# A nanobody interface with the toxin RelE

## The starting design and how it sat

The target was the bacterial addiction module toxin RelE, and the binder was a 126-residue nanobody (VHH). All structures and binding outcomes here are computational predictions, computed rather than measured. Residues are numbered sequentially along each chain, without an antibody numbering scheme.

Target sequence: MRVIALSTLKACWENNQALMDAREPALAWYRHVQKANWSTPADVKRDFRNASILRDGRVVFNIAGNKYRLVVWINYAYRVVYIRFIGTHAQYDAIDAQTI

Starting nanobody: EVQLQASGGGLVQAGGSLRLSCAASGRTFSRTPMAWFRQAPGKEREFVTAINSSGSRASYTDSVKGRFTISRDNAKNTVYLEMNSLKPEDTAVYYCATPDLRKILIGFLPETLAYWGQGTQVTVSS

The binder's CDR3 lay along the target strand I83–G87, with L101, K103, L105 and G107 making hydrogen bonds through their backbones. Its I104 and I106 reached the target helix carrying T8, A11 and C12, while F108 rested against target Q91, A94 and I95, and L109 against target N16. From CDR2, N52, S53, R57 and S59 hydrogen-bonded to the target's C-terminal stretch between A90 and D96. P33 in CDR1 sat against target I95 and I100.

Each variant carried substitutions in the binder and was compared with the template, meaning the highest-ranked design at that point. The starting design was the first template.

## CDR1 and CDR2 at the target's C-terminal stretch

P33I/N52Q ranked far lower than the template. P33 had covered target I95 and I100, while N52 had hydrogen-bonded to target D96 and the backbone of A94. The variant could not be placed reliably on the target. Losing the proline's rigidity or lengthening the amide side chain might have disturbed this patch, but the two effects could not be separated.

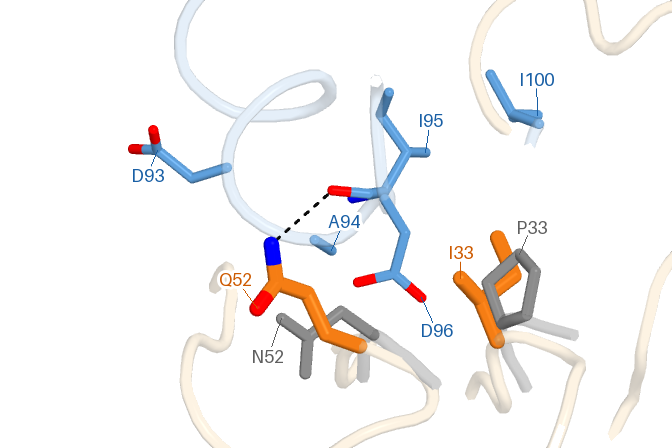
P33I/N52Q near target A94, I95, D96 and I100, with old side chains in gray, new ones in orange and target residues in blue. Throughout, dashed lines are the polar contacts of just the one model drawn; the text counts only contacts that most of the models share.

P33M/A50V was predicted to bind much more weakly. It also removed the proline beside target I95 and I100, and it enlarged a CDR2 alanine that had only grazed target A94. No trustworthy complex emerged. Two poor results involving position 33 suggested that the compact proline suited the site, although it was never replaced alone.

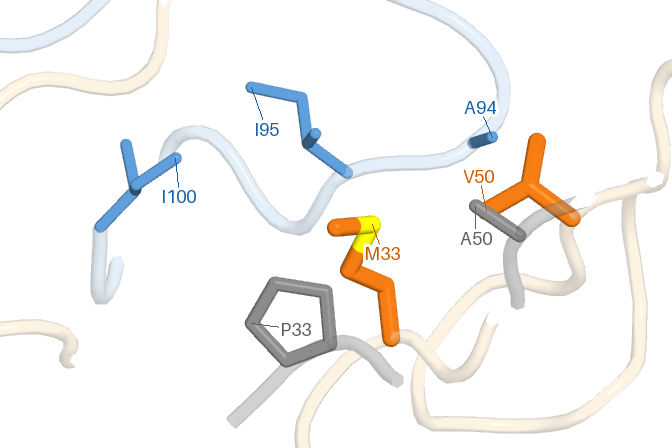
P33M/A50V beside target A94, I95 and I100.

R57L/L101D was predicted to be severely damaging. R57 had formed a salt bridge with target D96 and hydrogen bonds to the backbone of D93 and I95, none of which a leucine side chain can supply. In CDR3, aspartate put a charge where L101 had met the hydrophobic target I100. Either could explain why the binding mode became uncertain.

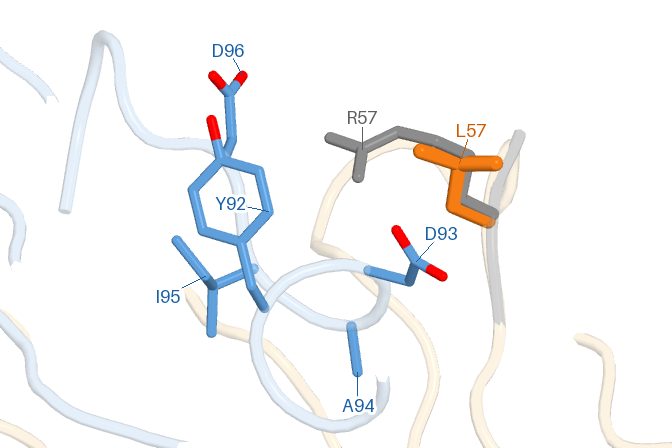
R57L beside the target stretch Y92–D96.

## CDR3 on the strand and the N16 loop

K103F/L109F scored below the template. The backbone hydrogen bond from binder K103 to target R84 gave way to a glancing contact, while F109 kept target N16 and added L19. Elsewhere, binder P33 lost target I95, R57 lost its salt bridge to D96, and G107 lost its hydrogen bond to Q91. The extra aromatic contact apparently did not offset these scattered losses.

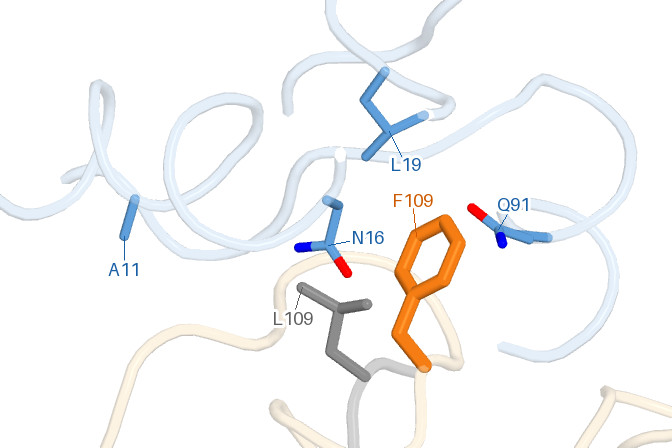
L109F among target A11, N16, L19 and Q91.

L101V/L105A was predicted to diminish binding sharply. Both substitutions shortened hydrophobic side chains: L101 had touched target I100, and L105 had lain against target F85 while pairing its backbone with R84 and I86. The variant had no dependable pose. Backbone pairing probably needs side-chain packing around it, which helps shield the hydrogen bonds from water.

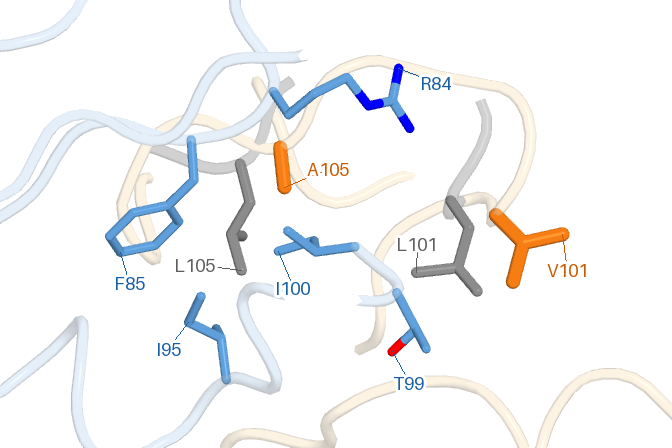
L101V/L105A near target R84, F85, I95 and I100.

## CDR2 and CDR3 around the A90–A94 helix

N52R/L109Y ranked higher and became the template. R52 kept the backbone pairing with target A94 and added hydrogen bonds to the backbone of D93 and I95. Arginine suits the end of a helix, where carbonyl oxygens are often free to accept such bonds. Y109 extended from target N16 to L19 and Q91, hydrogen-bonding to the latter. The design ranked higher even though binder positions 52 and 53 gave up their hydrogen bonds to target D96, and P33 lost I95. The gain could not be assigned to either substitution alone.

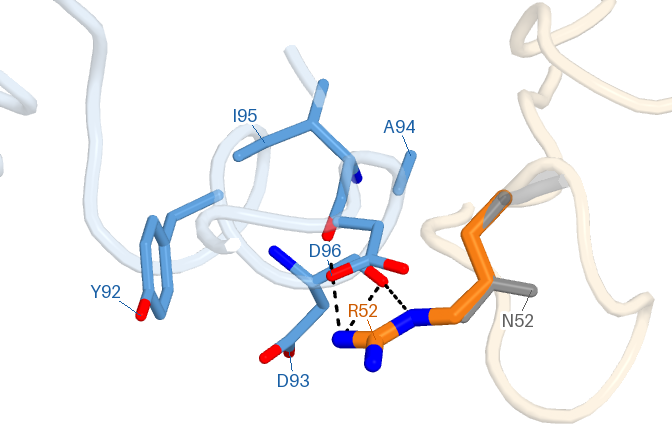
N52R against target Y92, D93, A94, I95 and D96.

With R52M/Y109L, the binder was predicted to bind more weakly than the new template. Methionine kept the backbone pairing with target A94 but lost the hydrogen bonds to D93 and I95, and L109 touched only target N16. Binder R57, L101 and K103 picked up contacts, evidently without compensating. This supported a role for the polar groups of R52 and Y109, again as a pair.

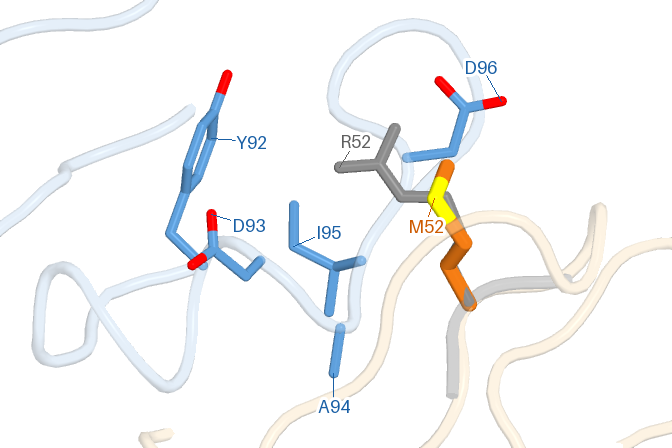
R52M alongside target residues Y92–D96.

S53V/R57L also ranked lower. In this template, S53 only brushed target D96, and R57 formed its salt bridge with target D93. V53 made no lasting contact, and L57 still lay against D93 but could not pair with its charge. The lost salt bridge was the likelier cause, though it was not tested separately.

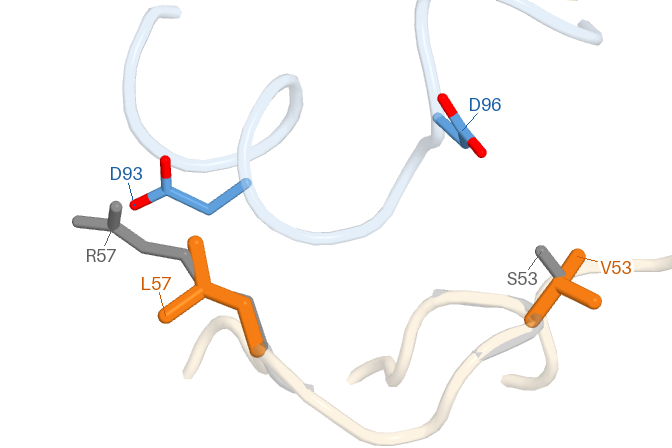
S53V/R57L near target D93 and D96.

## The middle of CDR3 along target I83–G87

L105R/G107I scored far below the template and yielded no credible complex. Both positions had paired backbone to backbone with the target strand. The substitutions brought a charged group to the site beside target F85 and a branched side chain to the glycine opposite target I86.

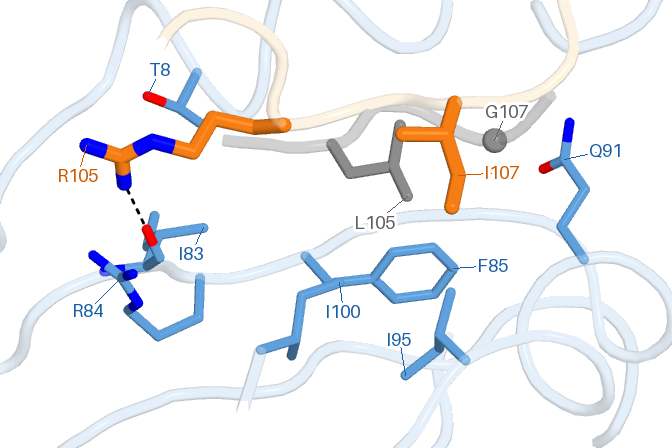
L105R/G107I near target R84, F85, Q91, I95 and I100.

G107I alone was predicted to be highly damaging, so the arginine was not needed to produce a drop of that kind. The glycine had hydrogen-bonded to the backbone of target I86, and the variant again could not be positioned with confidence. Glycine lets two backbones approach closely and adopts angles that other residues resist, and isoleucine plausibly interfered with either property.

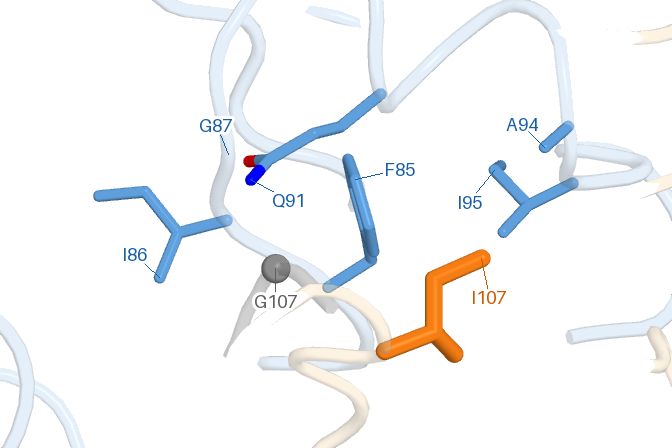
G107I, with the variant laid onto the earlier design's pose, near target F85, I86, G87 and Q91.

I104L/G107N ranked far lower as well, with its placement unresolved. I104 had nestled among target T8, I83 and R84, and leucine offered the same volume in a different shape. Replacing the glycine seemed the more probable cause, even with a polar residue, but a contribution from L104 could not be excluded.

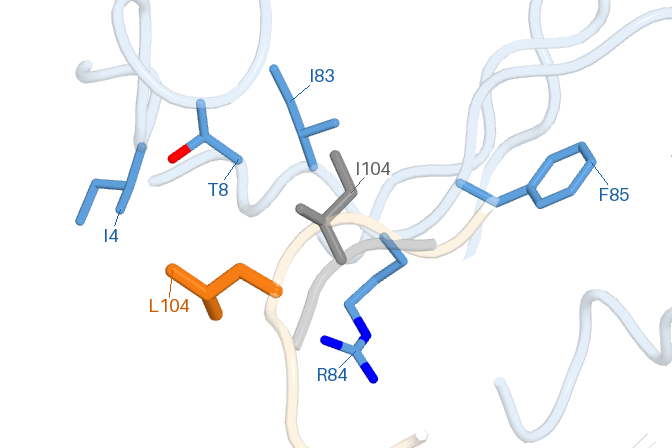
I104L among target I4, T8, I83, R84 and F85.

I106R was predicted to diminish binding. Isoleucine had bridged target A11, C12 and I86. Arginine retained A11 and I86 but lost C12, and binder Y109 lost target N16. A long, charged side chain seemed a poorer match for this largely nonpolar patch between helix and strand.

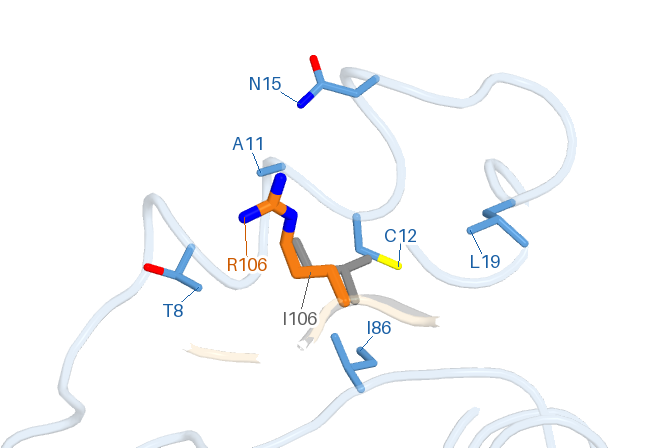
I106R near target T8, A11, C12, N15 and I86.

I106T/Y109F was predicted to bind far more weakly. The smaller, more polar threonine kept only target I86, losing both helix contacts. F109 still touched target N16 and L19 but, lacking the hydroxyl, lost Q91 and its hydrogen bond. Two neighboring attachments were weakened in the model at once, so their shares of the drop remained unknown.

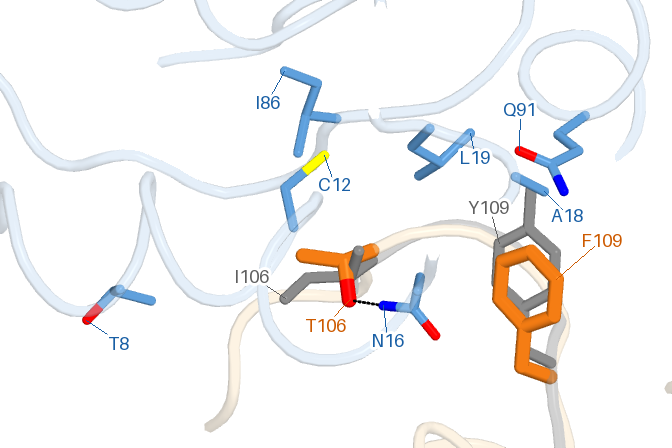
I106T/Y109F near target C12, N16, L19, I86 and Q91.

G107T scored below the template. The backbone hydrogen bond to target I86 dwindled to a faint contact. Binder I104 also lost target T8 and I83, and R52 lost its backbone pairing with A94, while binder F47, L101 and K103 gained contacts. The pattern suggested that even a modest side chain here shifted the loop on the strand.

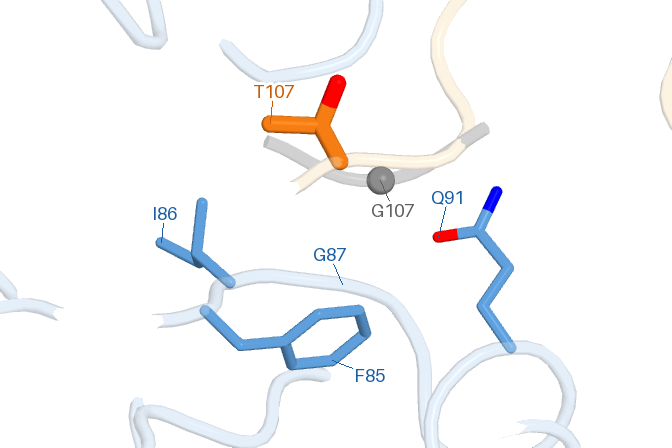
G107T opposite target F85, I86, G87 and Q91.

## Positions 51, 104 and 105

I51L/L105I was predicted to boost binding, and both substitutions were carried into the template. Position 51 in CDR2 only skimmed target A94, before and after. I105 preserved the backbone pairing with target R84 and I86 and the contact with F85, and it added I100. Binder P33 also regained target I95. Beta-branched residues favor extended backbones, so I105 was the more plausible contributor, although it was not isolated.

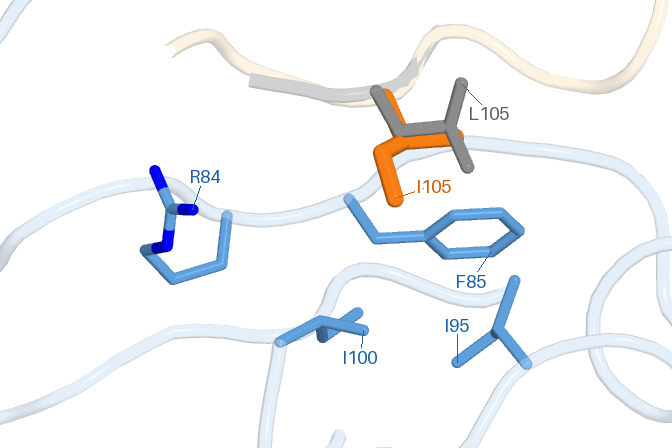
L105I beside target R84, F85, I95 and I100.

I104P was predicted to be advantageous and joined the template. Proline met the same target residues as isoleucine: T8, I83 and R84. The neighboring binder I106 gained target T8 and lost C12. These contacts did not explain the gain, but the ring may have held CDR3 in a shape suited to strand pairing.

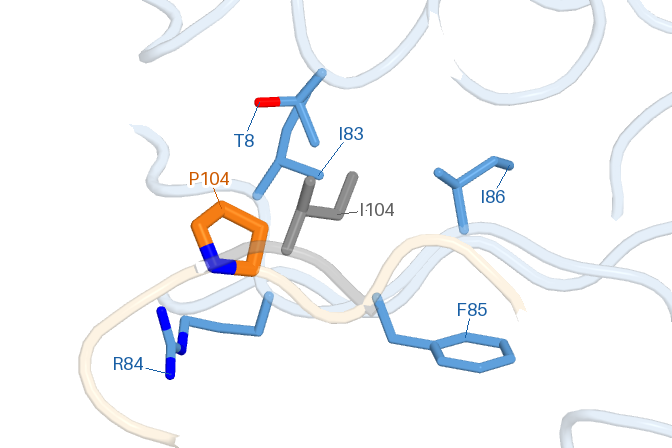
I104P among target T8 and I83–I86.

## The edges of the site at A94 and N15

L51Y/T112N ranked far lower, and no reliable binding mode was found. L51 had lain at the fringe of target A94, and T112 in CDR3 at the fringe of target N15. Such light contacts could not account for the drop. Position 51 usually points into a nanobody's core, so a bulky tyrosine may have distorted CDR2.

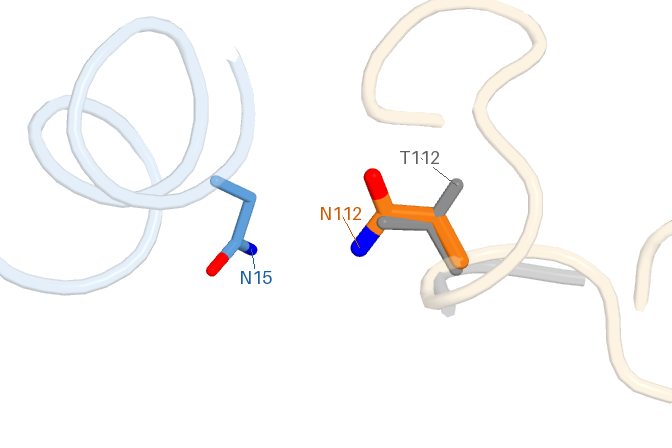
T112N next to target N15.

L51M was predicted to be tolerated, ranking about level with the template, which stayed unchanged. Methionine made the same marginal contact with target A94 as leucine, consistent with a position that accepts flexible hydrophobic side chains of similar size.

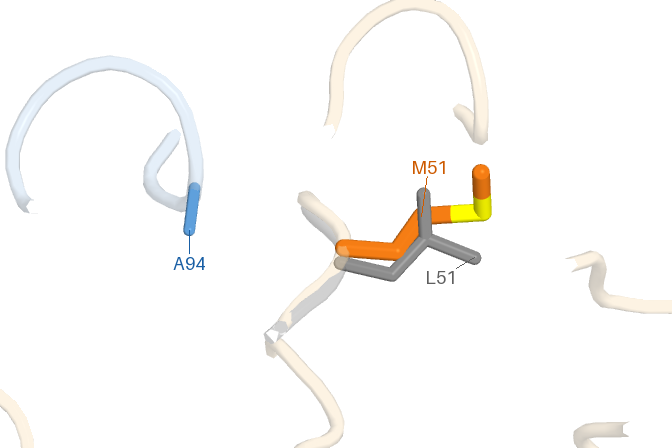
L51M next to target A94.

## The resulting complex

The best design overall carried I51L/N52R/I104P/L105I/L109Y. It ranked far higher than the starting design, and its interface was predicted with confidence.

Final nanobody: EVQLQASGGGLVQAGGSLRLSCAASGRTFSRTPMAWFRQAPGKEREFVTALRSSGSRASYTDSVKGRFTISRDNAKNTVYLEMNSLKPEDTAVYYCATPDLRKPIIGFYPETLAYWGQGTQVTVSS

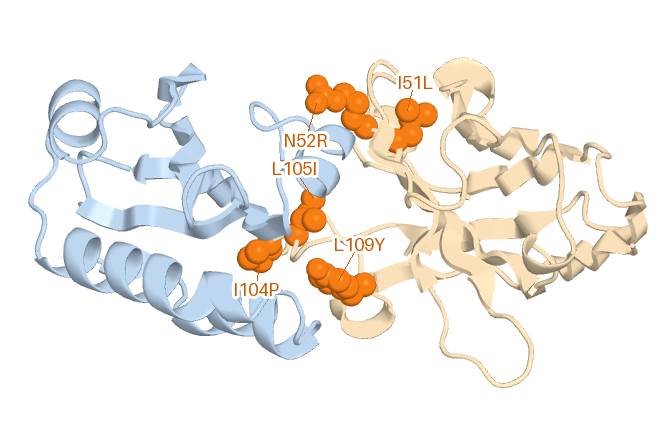
The whole final complex, with the target in pale blue, the binder in pale orange and side chains that differ from the start as orange spheres.

## What RelE wants from a binder

The predictions favored a CDR3 that paired its backbone with target R84 and I86 through binder positions 105 and 107. The clearest preferences came from single substitutions: glycine at 107, proline over isoleucine at 104, and isoleucine over arginine at 106, against target T8, A11 and I86. Position 105 appeared to need a sizeable hydrophobic side chain for target F85 and I100, with isoleucine in the best design. F108 covered target Q91, A94 and I95 but was never varied.

Around this core, paired substitutions pointed to polar groups with specific partners. These were arginine at binder 52 for the target backbone at D93 and I95, arginine at 57 for the charge of D93, and tyrosine at 109 for Q91.

The predictions argued against adding a side chain at 107, putting charged or small polar residues at 106, and stripping the polar groups from 52, 57 and 109. More tentatively, they favored keeping P33 and L101 and avoiding a bulky aromatic residue at 51.